The target is a DUF5082 family protein from Sporosarcina, possibly one domain of it: MTKTELINRRWGYRNQRSQKQLQAYGLAQKLERLKKAKLEFAGIIEDSNYYKKKITNLEIDPGLWKGETEKTYKSDHQNSMEKSISGYIVHLKKVEDGIDNEIERLTTQLTNCQSDIAHLNTSIANITMTISTLKEE
The starting binder is a nanobody, numbered straight along the chain as shown: QVQLQESGGGLVQAGGSLRLSCAASGTISSLEHIGWYRQAPGKERELVAGIYDDGGTNYADSVKSRFTISRDNAKNTVYLQMNSLKPEDTAVYYCAAVDKFALEFDYWGQGTQVTVSS

Co-folded model of the target and the binder:
Amino acid sequence: MTKTELINRRWGYRNQRSQKQLQAYGLAQKLERLKKAKLEFAGIIEDSNYYKKKITNLEIDPGLWKGETEKTYKSDHQNSMEKSISGYIVHLKKVEDGIDNEIERLTTQLTNCQSDIAHLNTSIANITMTISTLKEE
Amino acid sequence: QVQLQESGGGLVQAGGSLRLSCAASGTISSLEHIGWYRQAPGKERELVAGIYDDGGTNYADSVKSRFTISRDNAKNTVYLQMNSLKPEDTAVYYCAAVDKFALEFDYWGQGTQVTVSS
């Protein structure tokens, strides 16, 4: 190959690397945003568990209730509220799992992109060495 | 460390022209590539034009005949001459640089808004 053909091929590799470097930057930014969202979701889940505990321990005014009807209503009311909050927390945890799965997927894509960049760096270095051994034309 | 400062953005009518400037300071001898990238709302950041340390250039196909990148080594400044501007060129334009020894983008400017009205 001529020196000119090698220089053109090296520019081709450098252009491919430039595209991969931009892609890696975009993946890293998406990952940063997802990790921040995960931290915020973990806080929401913690707050929801705290609120669930406060509802479980709630005392109902006995002046509104009489006998067995009061006991039954108190138990059913607390069970219904606890079930509703528990269902909410289960939903929040499913969303958090979805975030974790997306983080793993994007991390794999970023790793693959970085591997492609490393291979292109090797190709560029090799062709640069070859060019340096050629006499000026 | 390298610092990049963009200027030259603004509002222009379709068919008009703008020239963007990117002033580089710091250890600029370590740079392999300096280029312009753009990001429209809701879209991925994309290459517009760049220049390598050996003088080679790369362009996005959408701008190749309309935009010209150039470098003034005395001023450590890279210019983007944007001619025949279209509404689809509307975006935030970023100057960015790649270090010779790094495997990823290391340096970004703050961005300059270009708005092309019909």
């Amino acid at each position: 190959m001529t020196k000119t053909e090698l220089i053109n091929r090296r520019w081709g590799y450098r252009n491919q690397r430039s595209q991969k470097q931009l892609q890696a930057y975009g993946l890293a930014q998406k990952l940063e945003r997802l990790k921040k969202a995960k931290l915020e979701f973990a806080g929401i889940i913690e707050d929801s568990n705290y609120y669930k505990k406060k509802i479980t321990n709630l005392e109902i005014d006995p002046g509104l209730w009489k006998g067995e009807t009061e006991k039954t209503y108190k138990s059913d009311h607390q069970n219904s509220m606890e079930k509703s909050i528990s269902g909410y927390i289960v939903h929040l945890k499913k969303v958090e799992d979805g975030i974790d799965n997306e983080i793993e997927r994007l991390t794999t894509q970023l790793t693959n992109c970085q591997s492609d960049i490393a291979h292109l760096n090797t190709s560029i270095a090799n062709i640069t060495m070859t060019i340096s051994t050629l006499k000026e034309e | 460390q390298v610092q990049l400062q963009e200027s030259g953005g603004g509002l222009v009518q379709a068919g008009g022209s703008l020239r963007l400037s990117c002033a580089a300071s710091g250890t600029i001898s370590s740079l392999e590539h300096i280029g312009w990238y753009r990001q429209a709302p809701g879209k991925e950041r994309e290459l517009v034009a760049g220049i390598y340390d050996d003088g080679g250039t790369n362009y996005a196909d959408s701008v190749k005949s309309r935009f010209t990148i150039s470098r003034d080594n005395a001023k450590n400044t890279v210019y983007l001459q944007m001619n025949s501007l279209k509404p689809e060129d509307t975006a935030v334009y970023y100057c960015a640089a790649v270090d010779k020894f790094a495997l990823e983008f290391d340096y970004w400017g703050q961005g300059t808004q270009v708005t092309v009205s019909s």
Every structure and every binding outcome described here was computed by a model, and none has been measured in a laboratory.

Trial 1 makes two replacements, Tyr52 to His and Phe105 to Tyr. Predicted affinity falls sharply, so the starting design remains the reference. Tyr52, in the second binding loop (CDR2), lies against the target's Arg14 and hydrogen-bonds to Asn15 and to the backbone of both residues. Phe105, in the third loop (CDR3), rests on the target's Gln21, Leu22 and Tyr25. The model cannot place the variant reliably, so its new contacts are unknown. One possible reason is that both changes put a more polar ring where the binder uses its rings for packing.

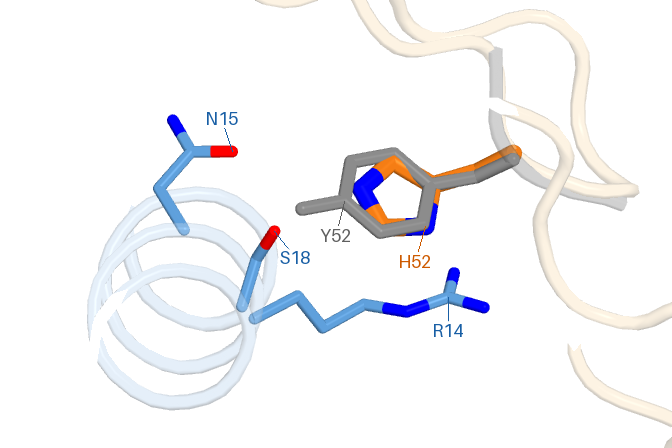
Tyr52 to His beside the target's Arg14, Asn15 and Ser18, with the old side chain in gray, the new one in orange and the target in blue. In every panel, a dashed line is a polar contact in that particular model; a bond that most other predictions lack is treated as absent in the text.

Trial 2 pairs Tyr52 to Phe with Ala102 to Thr. This variant scores above the reference, and both replacements are carried forward. Phe52 loses the hydroxyl and all of tyrosine's hydrogen bonds, but its ring still packs against the target's Arg14. Residue 102, in CDR3, has no steady target contact before or after. Elsewhere, the binder's Glu32 no longer packs on Arg14. The gain suggests that the ring at 52 matters more than its hydrogen bonds, although Thr102 may contribute.

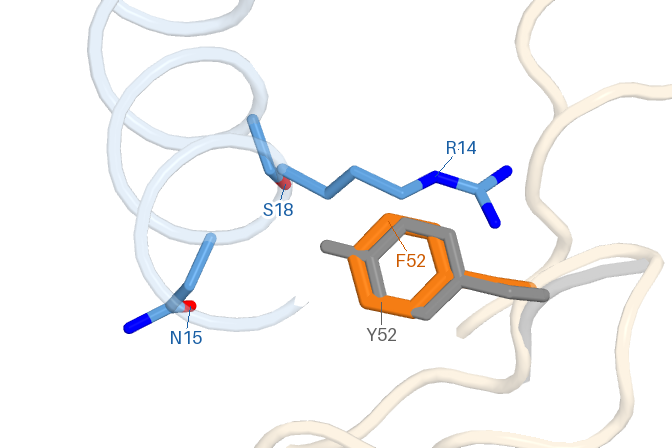
Tyr52 to Phe, with the target's Arg14, Asn15 and Ser18.

Trial 3 changes two CDR2 residues, Phe52 to Ile and Asp54 to Ala. The result scores far below the reference, which stands. In the reference, Phe52 packs on the target's Arg14, while Asp54 forms salt bridges with Arg10 and Arg14 and both hydrogen-bonds to and packs on Trp11. The variant has no dependable modelled position. Alanine has no charge to offer the two arginines, which may account for part of the drop, and isoleucine removes the aromatic ring.

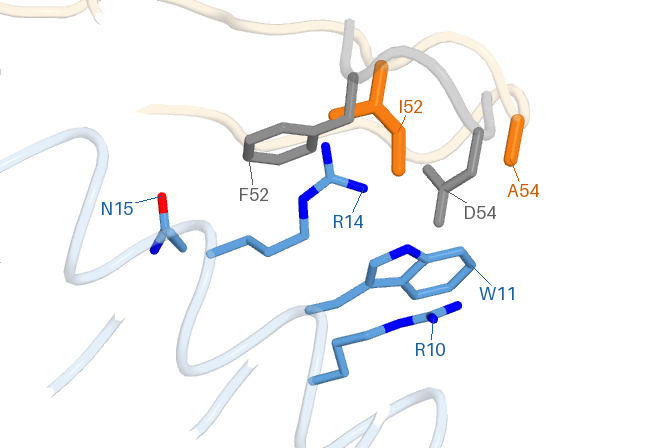
Phe52 to Ile and Asp54 to Ala, laid onto the earlier design's pose near the target's Arg10, Trp11, Arg14 and Asn15.

Trial 4 combines Thr102 to Ala with Leu103 to Ile, both in CDR3. Predicted affinity drops a long way, and neither replacement is kept. Thr102 has no steady contact to lose, whereas the backbone of Leu103 hydrogen-bonds to the target's Gln21. Again the model settles on no trustworthy arrangement. Leucine and isoleucine are alike in size and polarity, so the known contacts do not explain so large a fall.

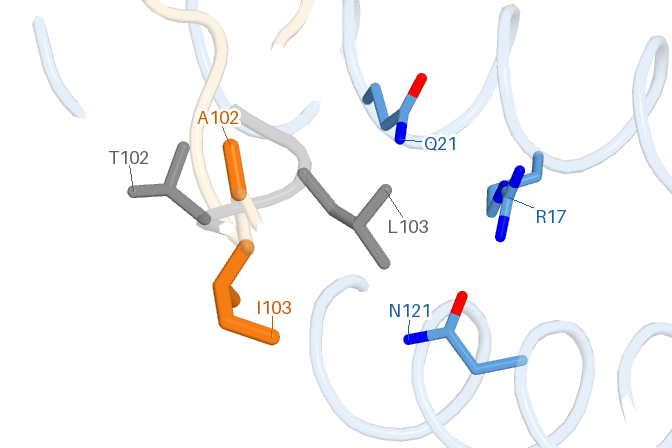
Thr102 to Ala and Leu103 to Ile, laid onto the earlier design's pose near the target's Arg17, Gln21 and Asn121.

Trial 5 brings in Asp54 to Tyr and Asn58 to Gln, both in CDR2. The variant lands far below the reference in predicted affinity and is dropped. Asp54 still has its links to the target's Arg10, Trp11 and Arg14 in the reference, and Asn58 hydrogen-bonds to and packs on Asn15. What replaces these contacts is unclear, because the modelled pose is unreliable. Tyrosine is neutral, so losing the negative charge opposite two arginines is a plausible cause; the longer Gln58 may also matter.

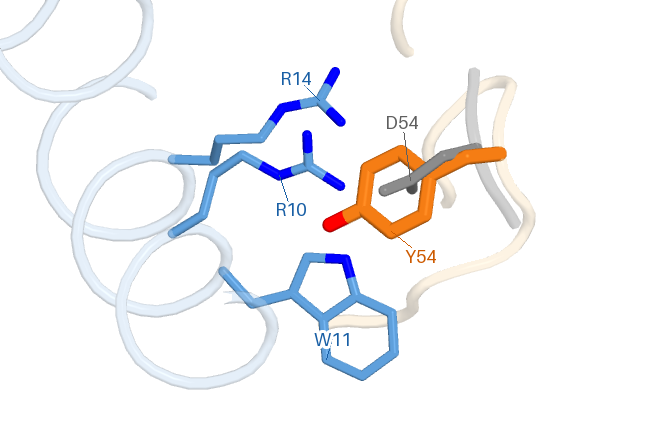
Asp54 to Tyr, laid onto the earlier design's pose near the target's Arg10, Trp11 and Arg14.

Trial 6 tests Phe52 to Leu together with Asp53 to Trp. Predicted affinity falls steeply, leaving the reference unchanged. Both CDR2 residues meet the target's Arg14 in the reference, Phe52 by packing and Asp53 through a salt bridge. No variant contacts can be read with confidence. The pair removes a ring from one position and a negative charge from the next, and either loss could weaken the hold on Arg14.

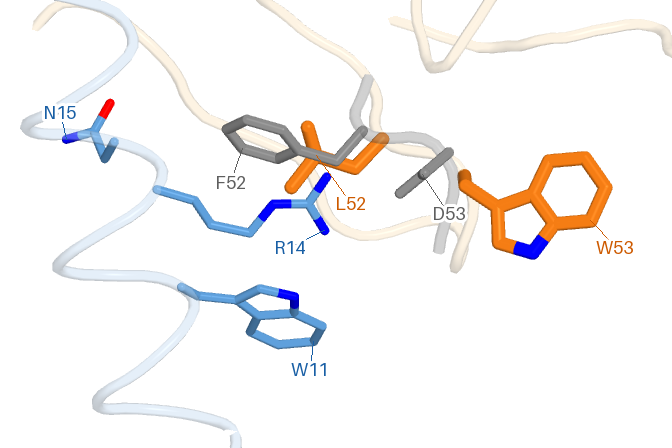
Phe52 to Leu and Asp53 to Trp, laid onto the earlier design's pose near the target's Trp11, Arg14 and Asn15.

Trial 7 introduces Leu31 to Phe in the first loop (CDR1) and Gly56 to Asp in CDR2. Predicted affinity rises, and the design with both replacements becomes the reference. Residue 31 has no steady target contact in either version. Gly56 only grazes the target's Trp11, while Asp56 packs against it. The backbone of Thr57 also gains a hydrogen bond to Trp11, as Asp54 loses its own. The larger side chain at 56 may help by covering more of Trp11, but Phe31 cannot be ruled out as a contributor.

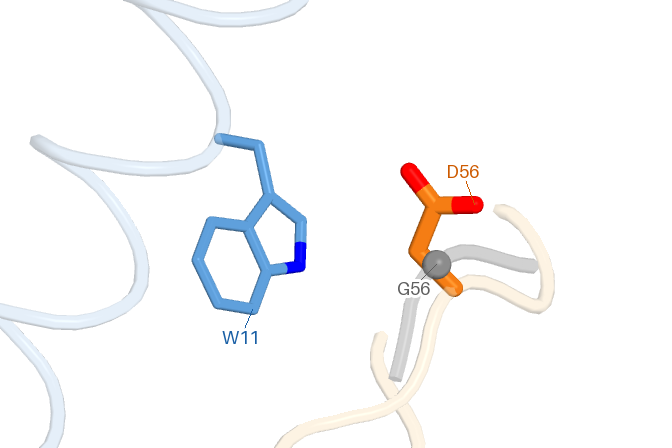
Gly56 to Asp, with the target's Trp11.

Trial 8 returns to Thr102 to Ala and Leu103 to Ile, now in the newer reference. The pair again scores far below it, and neither is carried forward. This time the contacts can be read. Ile103 packs on the target's Ile117 but loses the backbone hydrogen bond to Gln21, and Ala102 only skims Gln21 and Asn121. Among the binder's acids, Asp54 gains Arg10 and Asp56 gains Arg14, while Glu32 and Asp53 let go of Arg14. The binder seems to have shifted, and the new contacts apparently do not make up for the old.

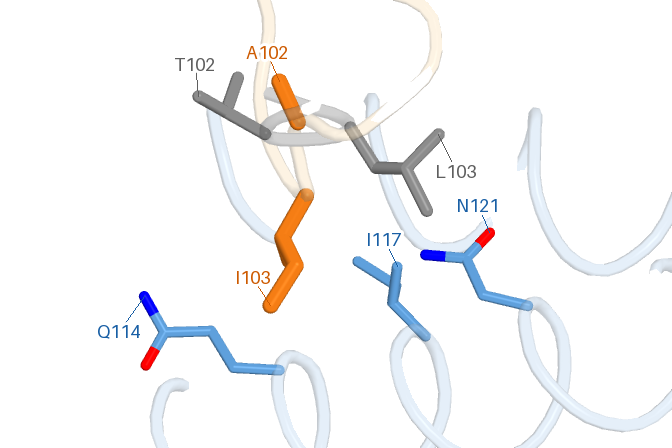
Thr102 to Ala and Leu103 to Ile, with the old binder laid onto the new pose near the target's Gln114, Ile117 and Asn121.

Trial 9 joins Asn58 to His with Leu103 to Phe. It scores far below the reference, so both are set aside. Asn58 hydrogen-bonds to the target's Asn15 and Ser18; His58 packs on Trp11 instead. Phe103 keeps the backbone bond to Gln21 and adds packing on Asn121. Meanwhile Glu32 and Asp53 lose their salt bridges with Arg14, and Glu44 loses its own with Lys30. Asp56 picks up Arg14, but the net loss of charge pairing may outweigh the added packing.

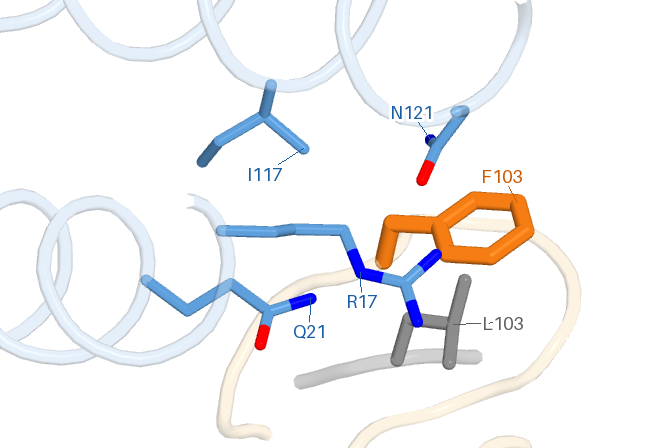
Leu103 to Phe, with the target's Arg17, Gln21, Ile117 and Asn121.

Trial 10 puts Phe52 to Glu alongside Asn58 to His. Predicted affinity is much lower, and the reference holds. Phe52 now packs on the target's Arg14 and Ser18, next to the hydrogen bonds from Asn58 to Asn15 and Ser18. The variant's placement is too uncertain to interpret. A glutamate near Arg14 has a suitable charge, but it lacks the ring, which may be the greater loss.

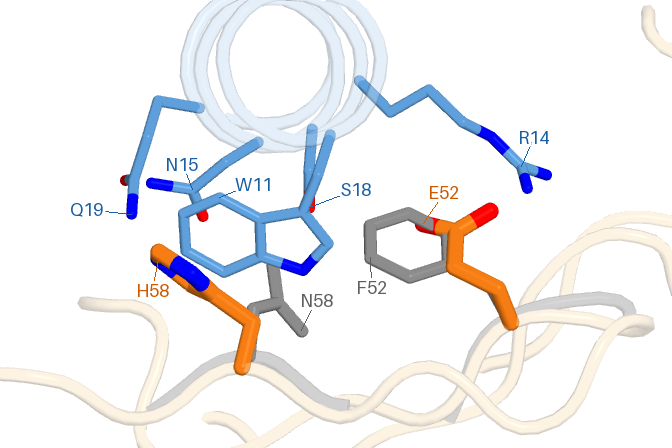
Phe52 to Glu and Asn58 to His, laid onto the earlier design's pose near the target's Trp11, Arg14, Asn15, Ser18 and Gln19.

Trial 11 carries Thr57 to Phe in CDR2 and Val98 to Ser in CDR3. The outcome is a large fall in predicted affinity, and neither change is retained. Phe57 preserves the backbone hydrogen bond to the target's Trp11, but Ser98 loses the packing that Val98 had on Gln21. Glu32 and Asp53 also release Arg14, while Asp56 leaves Trp11 to form a salt bridge with Arg14. Serine is smaller and more polar than valine, which would fit the lost packing; the share due to Phe57 is unknown.

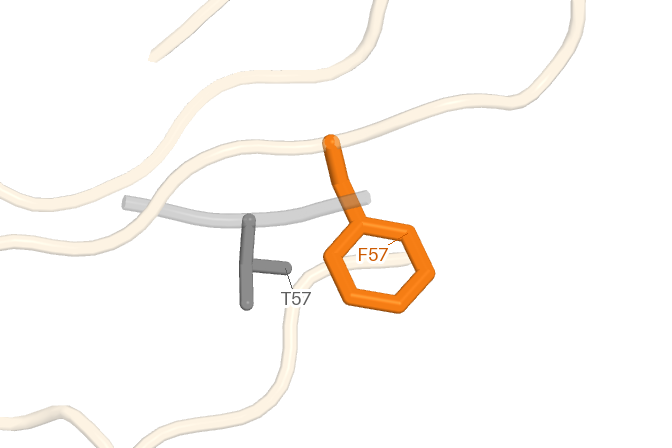
Thr57 to Phe, with no target residue close enough to be drawn.

Trial 12 sets Phe52 to Leu beside Val98 to Lys. The design scores far below the reference and goes no further. Phe52 packs on the target's Arg14 and Ser18, and Val98 on Gln21, but the variant yields no pose worth reading. Lysine puts a charged chain where a compact nonpolar one sat, and leucine lacks the aromatic ring, so either change could be costly.

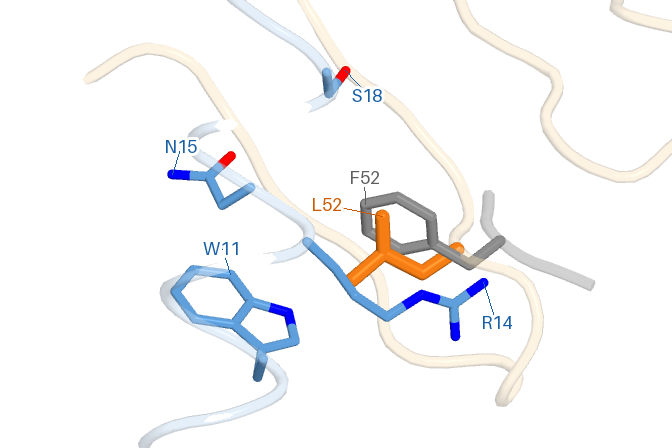
Phe52 to Leu, laid onto the earlier design's pose near the target's Trp11, Arg14, Asn15 and Ser18.

Trial 13 applies Asp54 to Lys and Leu103 to Ile. Predicted affinity plunges, and the reference is unchanged. Asp54 now holds the target's Arg14 through a salt bridge, and the backbone of Leu103 hydrogen-bonds to Gln21. The variant's contacts remain unresolved. Lysine reverses the charge at 54, so repulsion from Arg14 is a likely contributor, though Ile103 was changed at the same time.

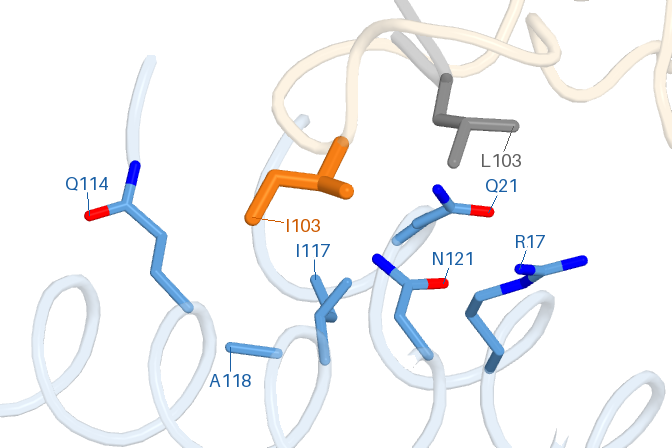
Leu103 to Ile, with the target's Arg17, Gln21, Gln114, Ile117, Ala118 and Asn121.

Trial 14 tries Phe52 to Trp with Asp53 to Glu. Predicted affinity is about level with the reference, so the reference is kept. Trp52 packs on the target's Arg14 and Asn15, in place of phenylalanine's contacts with Arg14 and Ser18. Glu53 has no steady contact, so the salt bridge from Asp53 to Arg14 is gone, as is the one from Glu32 to Arg14. Asp54 gains Arg10. These gains and losses may roughly cancel.

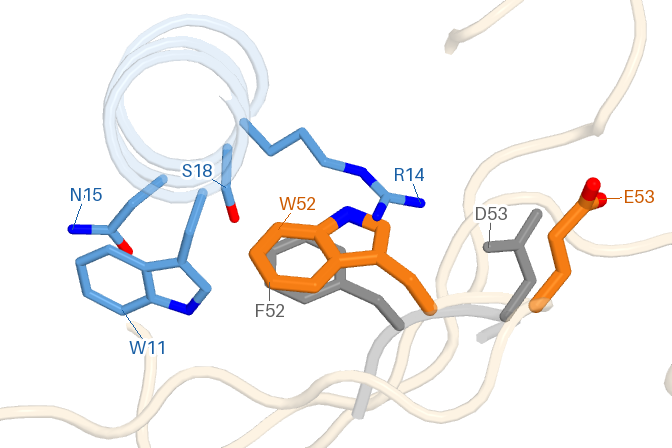
Phe52 to Trp and Asp53 to Glu, with the target's Trp11, Arg14, Asn15 and Ser18.

Trial 15 exchanges Asp54 to Glu and Leu103 to Ala. The variant scores far below the reference and is not adopted. Glu54 keeps the negative charge but pairs with the target's Arg10 rather than Arg14. Ala103 retains the backbone hydrogen bond to Gln21, yet Trp108, a framework residue, no longer packs on Leu22. The longer acid and the smaller nonpolar side chain may both disturb the fit.

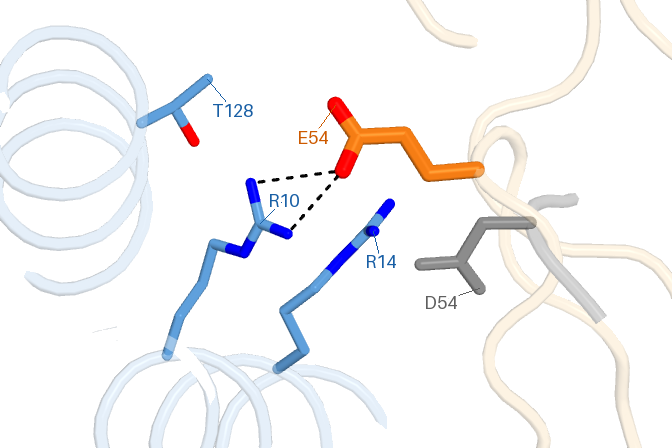
Asp54 to Glu, with the target's Arg10, Arg14 and Thr128.

Trial 16 shortens two side chains, Glu32 to Asp in CDR1 and Val98 to Ala in CDR3. Predicted affinity falls heavily, and both are discarded. Glu32 bridges the target's Arg14 and Arg17, whereas Asp32 keeps only Arg17. Ala98 hardly reaches Gln21. Salt bridges from Glu44 to Lys30 and from Asp53 to Arg14 disappear, while Asp56 gains Arg14, Arg45 packs on Leu22 and Leu103 packs on Asn121. The shorter side chains may simply reach less of the target.

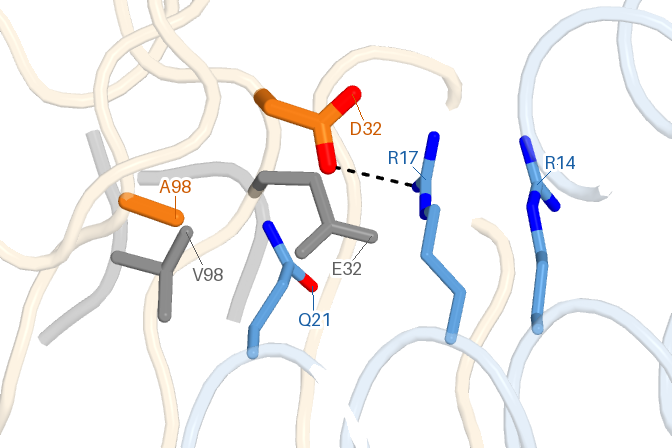
Glu32 to Asp and Val98 to Ala, with the target's Arg14, Arg17 and Gln21.

Trial 17 replaces Phe52 to Arg and Asn58 to Met. This combination scores far below the reference, which stays in place. It alters the packing of Phe52 on the target's Arg14 and Ser18 and the hydrogen bonds of Asn58 to Asn15 and Ser18, but the model offers no firm view of what follows. Arg52 would bring a positive charge towards Arg14, and methionine is far less polar than asparagine; both are plausible handicaps.

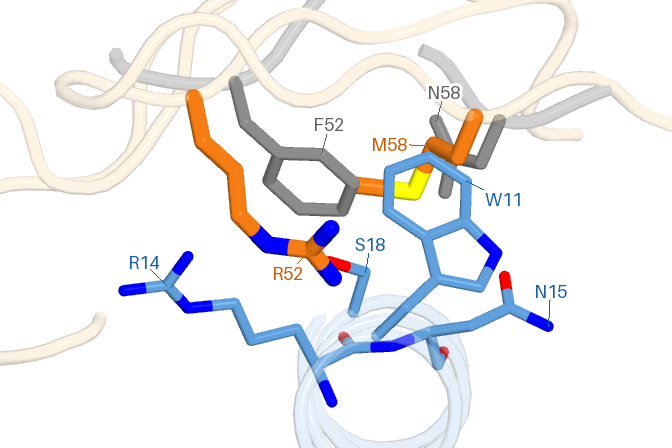
Phe52 to Arg and Asn58 to Met, with the target's Trp11, Arg14, Asn15 and Ser18.

Trial 18 couples Asp56 to Val with Phe105 to Tyr. Predicted affinity falls far below that of the reference, and neither replacement is kept. Asp56 packs on the target's Trp11, and Phe105 on Gln21, Leu22 and Tyr25. The variant's own contacts cannot be trusted. Valine removes a negative charge and tyrosine adds a hydroxyl to a packed ring, but the pair does not show which matters more.

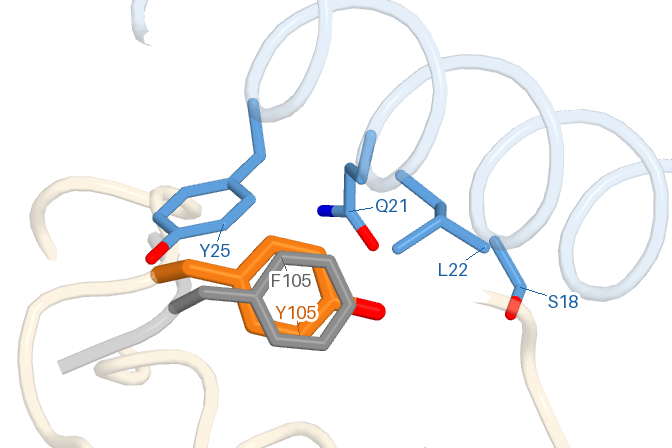
Phe105 to Tyr, with the target's Ser18, Gln21, Leu22 and Tyr25.

The best design overall is the one from trial 7, carrying Leu31 to Phe, Tyr52 to Phe, Gly56 to Asp and Ala102 to Thr. Its predicted affinity is far above that of the start, and its modelled interface is held with moderate confidence: QVQLQESGGGLVQAGGSLRLSCAASGTISSFEHIGWYRQAPGKERELVAGIFDDGDTNYADSVKSRFTISRDNAKNTVYLQMNSLKPEDTAVYYCAAVDKFTLEFDYWGQGTQVTVSS

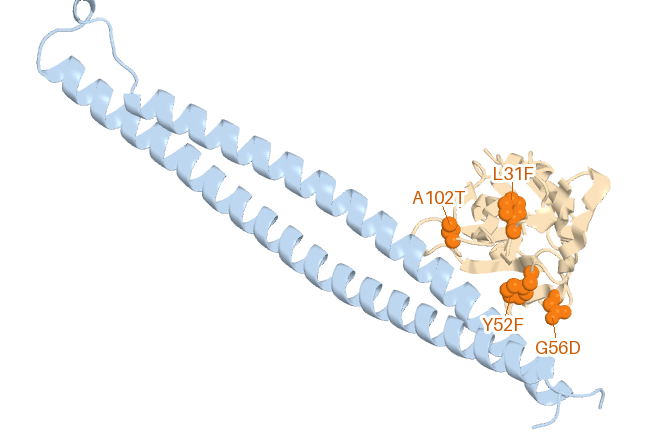
The whole final complex, with the target in pale blue, the binder in pale orange and the side chains that differ from the start as orange spheres.

This target presents a helical surface rich in arginine, and the predictions favor a binder that meets it with well-placed acids around an aromatic ring. Position 52 calls for that ring. Phenylalanine is preferred to tyrosine and tryptophan looks tolerable, while histidine, isoleucine, leucine, glutamate and arginine all appear in designs that fall sharply. Position 54 favors aspartate: neutral, positive and even longer acidic replacements accompany large losses. Asp53 and Glu32 also pair with the target's arginines, though trial 14 suggests that Asp53 is not indispensable. Aspartate at 56 is favored beside Trp11, and asparagine at 58 for its hydrogen bonds to Asn15 and Ser18.

In CDR3, the predictions favor a compact nonpolar valine at 98, leucine at 103 and phenylalanine at 105. Keeping the backbone bond from 103 to Gln21 is not enough by itself, since two variants that retain it still score far lower. The framework residues Tyr37, Glu44 and Trp108 also touch the target, but no replacement tests them. The changes to avoid are positive charge near Arg14, loss of the ring at 52, and polar or undersized side chains at 98. Because every trial changes two residues at once, these are preferences for each position, not proof of what any single replacement does. That doubt is greatest for Phe31 and Thr102, which arrive in improved designs without any steady target contact of their own.